A greasy patch with an acidic neighbour asks two things of a binder: nonpolar side chains that fit closely, and polar groups that can stand in for the water they displace. That is the problem posed by this site on a DUF1971 domain-containing protein from Alphaproteobacteria. All structures and binding effects here are computed predictions, not measurements.

Target: MNSEDFVMPCIPLGFAPTRRTPDFTEATLPEKLRGPHSTAKGAWALIHVVEGKLLYRVLDRDAQSEVLLSRETTPGVIVPEQLHCVEPQGPVAFYVEFYRADGAAATPHSNQSNASSAGVI

Starting minibinder, 86 residues: FRGMSKEQKIRKAYILMKKFEGEIEELRRRSPRMSKEEFMEEAEKIMTRMARVMQVLQSVGDKRGQRELSKIINALKRLVKAFLRR

Modelled complex:
Amino acid sequence: MNSEDFVMPCIPLGFAPTRRTPDFTEATLPEKLRGPHSTAKGAWALIHVVEGKLLYRVLDRDAQSEVLLSRETTPGVIVPEQLHCVEPQGPVAFYVEFYRADGAAATPHSNQSNASSAGVI
Amino acid sequence: FRGMSKEQKIRKAYILMKKFEGEIEELRRRSPRMSKEEFMEEAEKIMTRMARVMQVLQSVGDKRGQRELSKIINALKRLVKAFLRR
């Protein structure tokens, strides 16, 4: 909101925002998001922390890392199919903003991922 | 990046950033002969790798590296925009 030098996140061109979640808190965060999970193919997202701190862990074999997200950091980037989890560090409020390609980059060949997985971070 | 110190992570990130610049230039050179599907797939792969390096630079607080990588990300975005207009 008050970022003086706002740098846009690493979302590919040809992808547009499609929806955002309601705010989650440490009390409302679904338990499955605290454990390893991933998003569907082609599903990029941004984690926006509004208040507090959220530990964002990437669990992929070649890019295992932890990033502590807050209102002071740039949004966390969720890469399609990347195994990850989140863990509140005390009281927190955050939401997720999903992005999809403008319909030209869809991959219709395989079975689609379950919608429940695609609807969460 | 596993097991690396802050300084080692930064050094590796800069090496990768040089590689990204080269990959983007090569993609530009090849793009007139590529299908849309092939081009977008390769562009998304590069962006994916840059996003991971940005995550590392953020984790270690290297603001200069973040600004430099942002320039490279923007270069790829401009290439994609130019490709889609043709």
């Amino acid at each position: 909101m008050n970022s003086e030098d706002f740098v846009m996140p690493c979302i590919p061109l040809g992808f547009a925002p499609t929806r955002r979640t309601p705010d989650f808190t440490e009390a409302t965060l679904p338990e499955k998001l605290r454990g390893p999970h991933s998003t569907a193919k082609g599903a990029w997202a941004l984690i926006h922390v509004v208040e507090g701190k959220l530990l964002y862990r990437v669990l992929d074999r070649d890019a295992q890392s932890e990033v502590l997200l807050s209102r002071e950091t740039t949004p966390g980037v969720i890469v399609p199919e990347q195994l990850h989890c989140v863990e509140p560090q005390g009281p927190v409020a955050f939401y997720v903003e999903f992005y999809r390609a403008d319909g030209a980059a869809a991959t219709p060949h395989s079975n689609q991922s379950n919608a429940s997985s695609a609807g969460v971070i | 990046f596993r097991g690396m110190s802050k300084e080692q992570k930064i050094r590796k990130a800069y090496i990768l950033m040089k590689k990204f610049e080269g990959e983007i230039e090569e993609l530009r050179r090849r793009s007139p002969r590529m299908s849309k599907e092939e081009f977008m797939e390769e562009a998304e792969k590069i962006m994916t790798r840059m996003a991971r390096v940005m995550q590392v630079l953020q984790s270690v607080g290297d603001k200069r590296g973040q600004r430099e990588l942002s320039k490279i990300i923007n270069a790829l975005k401009r290439l994609v925009k130019a490709f889609l207009r043709r």

The binder's second helix lies against the target's Trp44 and Cys10 and reaches the acidic loop around Asp60. Its third helix follows the target loop from Pro9 to Leu13. Each round applies a few swaps to the parent sequence, the best design so far.

## Round 1: A51Q, Q55K, S70R

With A51Q, Q55K and S70R, predicted affinity falls sharply. In the parent, Ala51 sits against the target's Cys10 and Trp44, Gln55 hydrogen-bonds to the target's Val77 backbone, and Ser70 grazes its Val7. The variant has no reliable binding pose. Crowding at 51 is plausible, but the swaps cannot be separated.

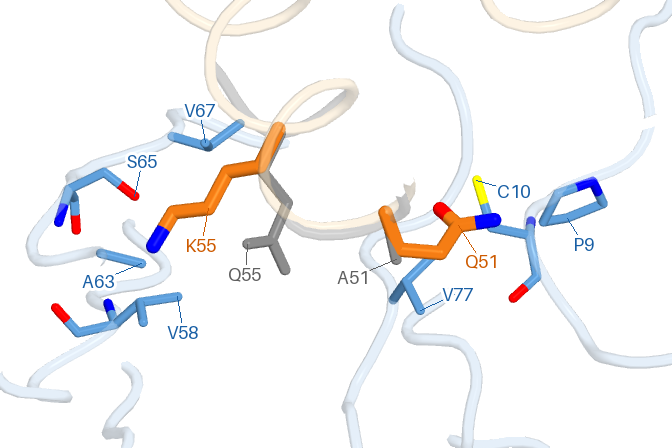
Q55K and A51Q on the parent's pose near Cys10 and Val77, with old side chains gray, new ones orange and target residues blue. Only one of the repeated predictions is pictured each time, with dashes for its possible hydrogen bonds; the discussion ignores those that don't recur across predictions.

## Round 2: A51R, M54I, V80W

A51R, M54I and V80W bring a steep fall in predicted affinity. The original residues all make nonpolar contacts, Met54 with the target's Cys10 and Val80 with its Leu13. No convincing complex emerges, perhaps because arginine and tryptophan need far more room.

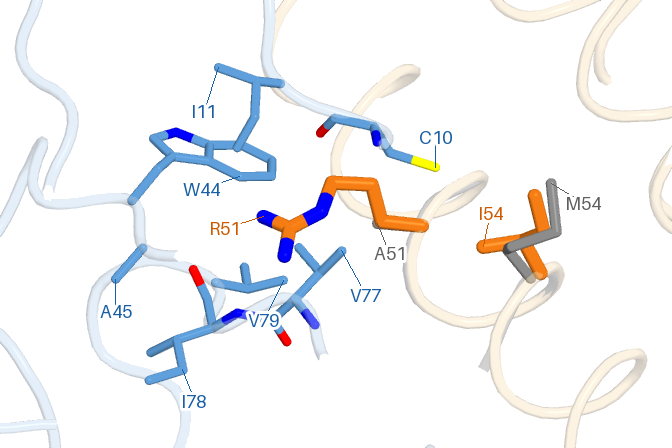
A51R and M54I on the parent's pose, near Cys10, Trp44 and Val77.

## Round 3: R52K, V53T, N74Q

Predicted affinity rises with R52K, V53T and N74Q. Lys52 preserves the salt bridge to the target's Asp60, while position 53 stays off the interface. Gln74, one carbon longer than asparagine, reaches the target's Met8, which may help, although binder Ile73 loses Cys10. All three swaps carry forward.

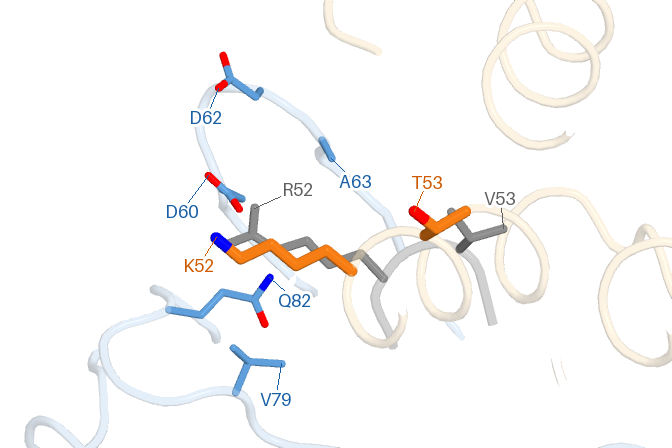
R52K and V53T, with the target's Asp60 and Asp62.

## Round 4: D62E, K77R

D62E and K77R make predicted affinity fall a long way. Binder position 62 had no stable contact, but Lys77 hydrogen-bonded to the target's Pro9 backbone and lay against Leu13. Arginine's broader tip may fit poorly there, though the variant's pose is too uncertain to tell.

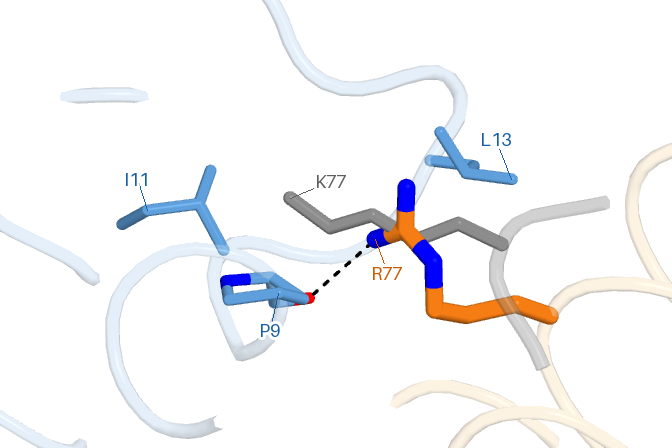
K77R beside the target's Pro9, Ile11 and Leu13.

## Round 5: K6R, M47Q, T48I

After K6R, M47Q and T48I, predicted affinity falls heavily. The binder docks differently: Gln47 gives up methionine's contact with the target's Pro12, touching Cys10 and Leu13 and hydrogen-bonding to the Ile11 backbone. Position 48 leaves the target's Trp44, and position 6 remains uninvolved. A polar amide at 47 may favor this other arrangement.

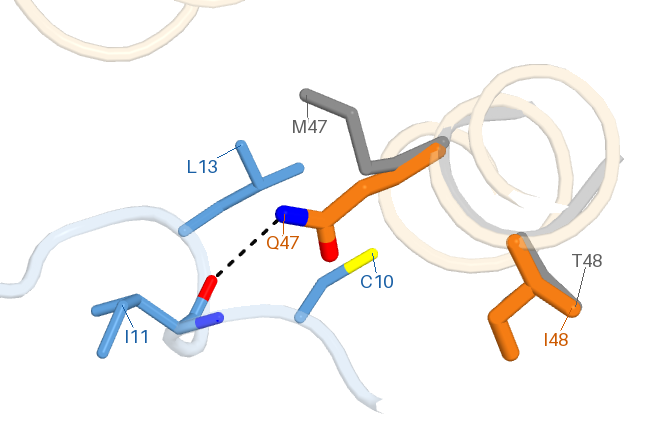
M47Q and T48I near Cys10, Ile11 and Leu13, with the old binder laid onto the new pose.

## Round 6: R2F, T48I

Pairing R2F with T48I makes predicted affinity rise. Phe2 keeps arginine's contacts with the target's Asp62, including a backbone hydrogen bond. Ile48, larger and greasier than threonine, holds the target's Trp44 and adds Val79, while binder Met47 also reaches Trp44. Fuller nonpolar packing is the likely benefit, suggesting that Ile48 was not round 5's problem by itself. Both swaps stay.

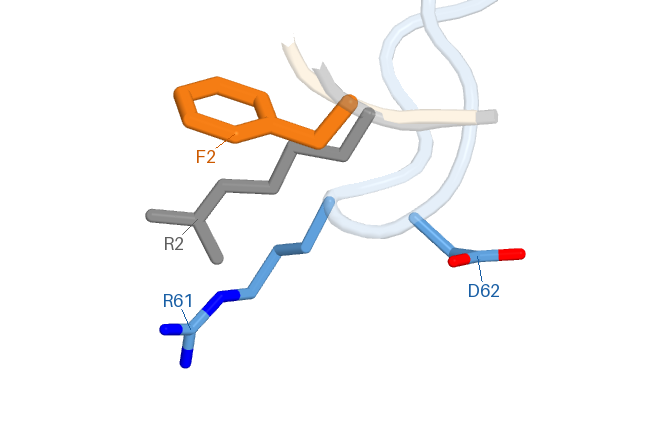
R2F beside the target's Arg61 and Asp62.

## Round 7: M47F, I72V

For M47F with I72V, predicted affinity rises. Phe47 retains the target's Pro12 and Trp44, though both it and binder Met54 lose Cys10. Position 72 has no lasting contact either way. A rigid aromatic ring may suit proline and tryptophan better than flexible methionine does. Both swaps join the parent sequence.

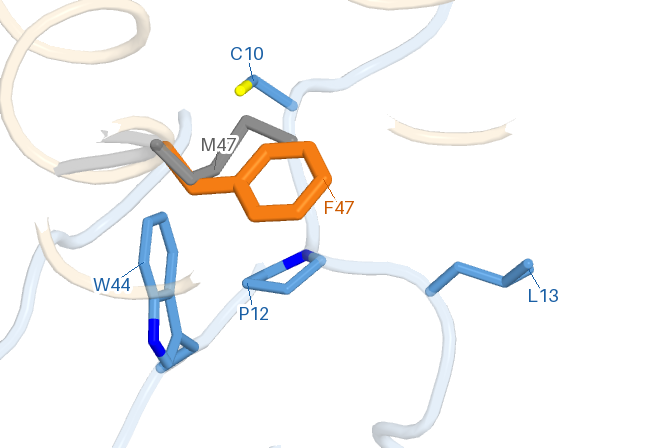
M47F among the target's Cys10, Pro12, Leu13 and Trp44.

## Round 8: S59N, R67Y, S70V

S59N, R67Y and S70V produce a large fall in predicted affinity. Asn59 keeps the target's Ser65 and adds a hydrogen bond to its Glu66 backbone. Tyr67 newly reaches the target's Met1, and Val70 its Pro9. These added contacts do not explain the loss.

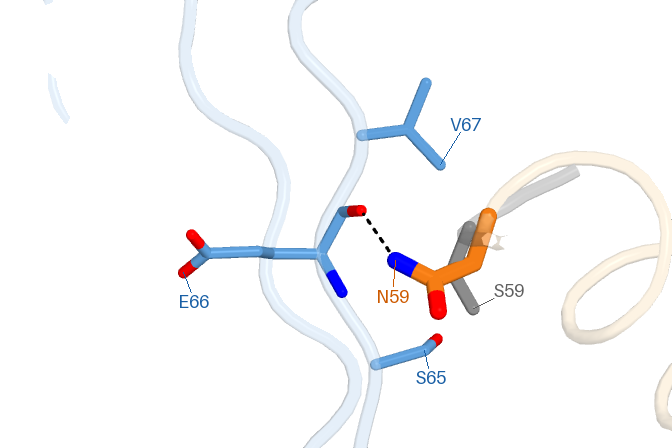
S59N alongside the target's Ser65, Glu66 and Val67.

## Round 9: A51V, R67A, K77R

Predicted affinity falls steeply with A51V, R67A and K77R. Val51 adds the target's Val77 and Val79 to alanine's partners, Arg77 moves its backbone hydrogen bond from Pro9 to Ile11, and Ala67 touches nothing consistently. Binder Phe1, Phe2 and Ile73 all lose contacts, so extra bulk may be nudging the binder out of place.

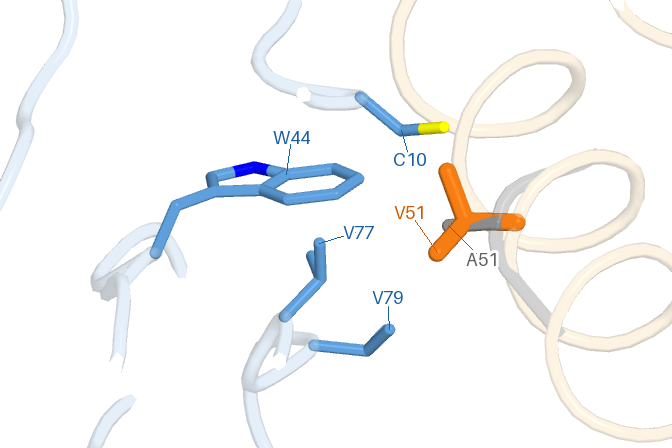
A51V among the target's Cys10, Trp44, Val77 and Val79.

## Round 10: A51V, R67L, K77E

Combining A51V, R67L and K77E, predicted affinity falls far below the parent's. Val51 again reaches the target's Val77 and Val79 but loses Cys10, and Leu67 stays clear. Glu77 still touches the target's Leu13, yet a carboxylate cannot donate lysine's hydrogen bond to a backbone carbonyl. The same three binder residues lose contacts, casting suspicion on the shared valine.

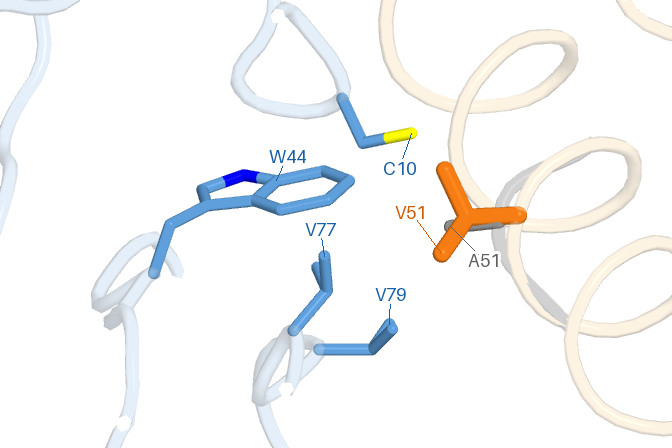
A51V with the target's Cys10, Trp44, Val77 and Val79.

## Round 11: F1Y, E44D, K52M

F1Y, E44D and K52M cause a deep fall in predicted affinity. Binder Glu44 lay against the target's Phe15 and hydrogen-bonded to Trp44, whereas aspartate, apparently too short, only skims them. Met52, where lysine had come to make only glancing contacts, rests on the target's Asp62 and Ala63. Tyr1 touches both too, but binder positions 1 and 2 lose their hydrogen bonds to Asp62.

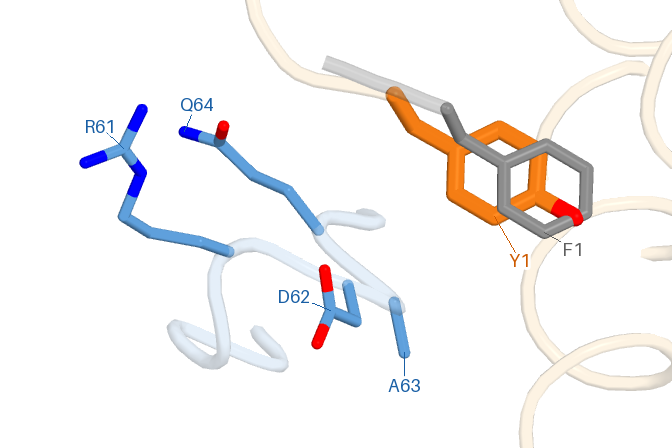
F1Y beside the target's Asp62 and Ala63.

## Round 12: F47L, A51F, K52E

Under F47L, A51F and K52E, predicted affinity falls greatly. Leu47 trades the target's Pro12 for Phe15, and bulky Phe51 leaves Cys10 for Met8 and Val77, both keeping Trp44. Glu52 puts negative charge beside the target's Asp60. Repulsion and disturbed packing could both contribute.

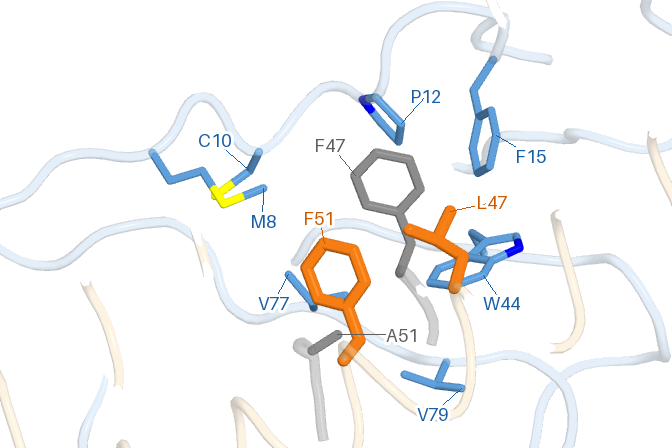
A51F and F47L near the target's Cys10, Pro12, Phe15 and Trp44.

## Round 13: F2N, F47W, Q74M

Predicted affinity falls with F2N, F47W and Q74M. Asn2 adds hydrogen bonds to the target backbone at Arg61 and Gln64, and Trp47 spreads across the target's Cys10 through Leu13 while retaining Trp44. Met74 loses only a faint touch on Met8. The contacts offer no clear cause.

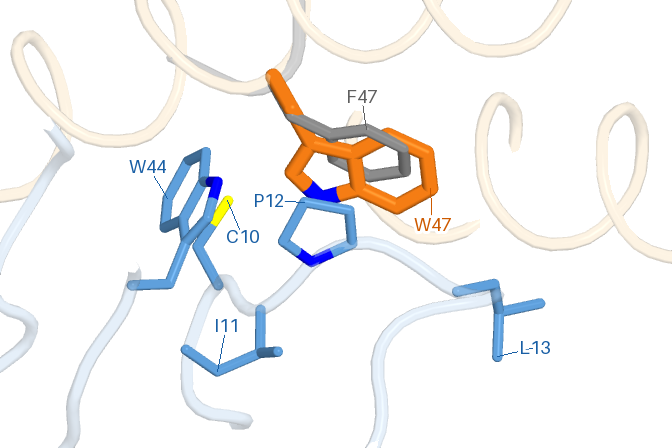
F47W against the target's Cys10 to Leu13 stretch and Trp44.

## Round 14: E44M, K81Y

With E44M and K81Y comes a large fall in predicted affinity. Tyr81 meets the target's Leu13, as lysine did. Met44 keeps the target's Phe15 and Trp44 and adds Pro12, but the hydrogen bond is gone, and binder Ile48 loses Val79. Extra packing apparently cannot replace glutamate's polar link.

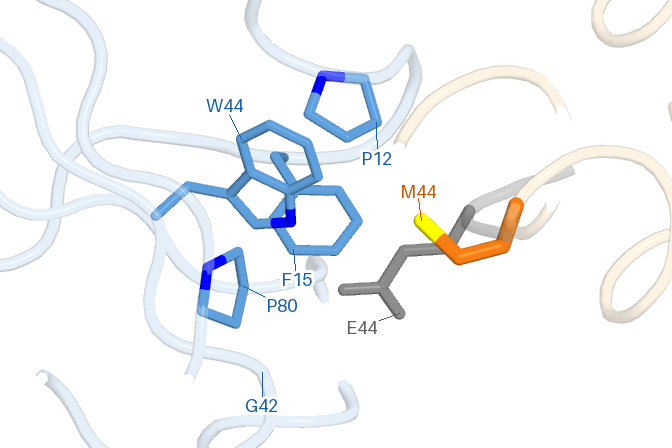
E44M near the target's Pro12, Phe15 and Trp44.

## Round 15: M40Y, R67V

M40Y and R67V see predicted affinity fall sharply. Tyr40 loses methionine's light touch on the target's Leu13 and Gly14, while Val67 just brushes its Glu4 and Val7. Binder Lys52 gains a salt bridge to Asp62, but Phe2 loses its backbone bond there and Glu44 leaves Phe15. The damage may be indirect.

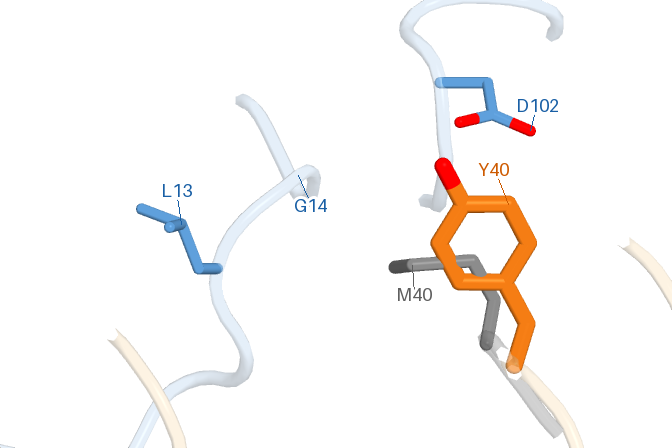
M40Y near the target's Leu13 and Gly14.

## Round 16: E44W, S59I

On making E44W and S59I, predicted affinity falls drastically. No dependable pose remains. Binder Ser59, which lay against the target's Ser65, becomes bulkier, and tryptophan at binder position 44 cannot accept glutamate's hydrogen bond. Either could be responsible.

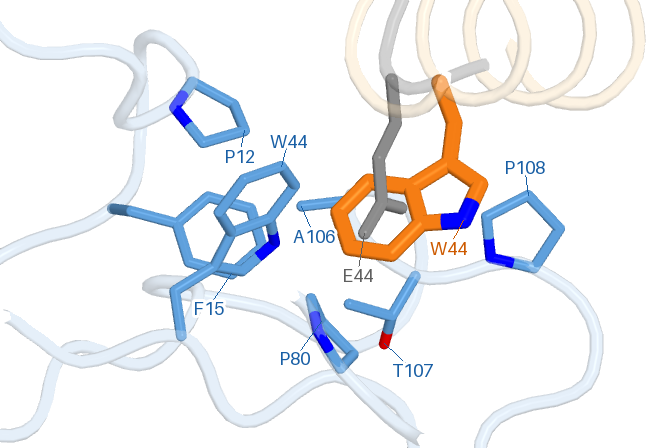
E44W near the target's Pro12, Phe15 and Trp44.

## What the target wants

The best design comes from round 7. It carries R2F, M47F, T48I, R52K, V53T, I72V and N74Q, and its predicted affinity is far above the starting design's.

Final sequence: FFGMSKEQKIRKAYILMKKFEGEIEELRRRSPRMSKEEFMEEAEKIFIRMAKTMQVLQSVGDKRGQRELSKVIQALKRLVKAFLRR

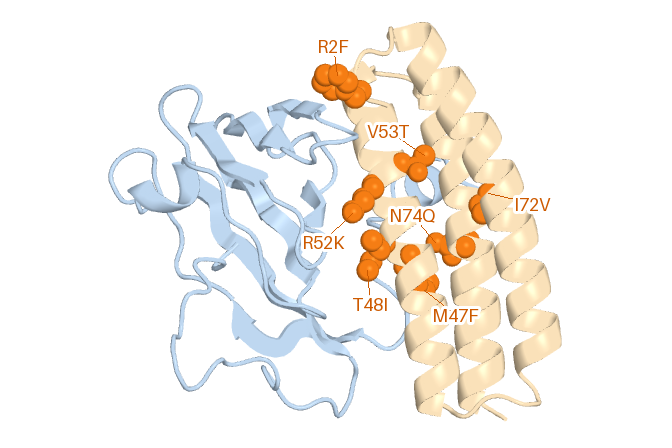
The final complex, with the target pale blue, the binder pale orange and changed side chains as orange spheres.

Since swaps always came in groups, individual preferences are inferences. The predictions favor a close nonpolar fit around the target's Trp44: binder Phe47 bridging to Pro12, Ile48 to Val79, and a small Ala51 beside Cys10. Binder Ile73 also covers Cys10, while Val80 and Lys81 cover Leu13.

Around this core, they favor well-placed hydrogen bonds: binder Glu44 to the target's Trp44, Gln55 to Val77 and Gln82, Lys77 to Pro9, and the first two backbone positions to Asp62.

They argue against enlarging binder position 51 or 59, replacing Glu44 or Lys77, and placing an acid at 52. Every variant lacking binder Arg67 also fares worse, though it has no stable target contact. Added contacts alone are a poor guide, since several designs gain them while predicted affinity falls.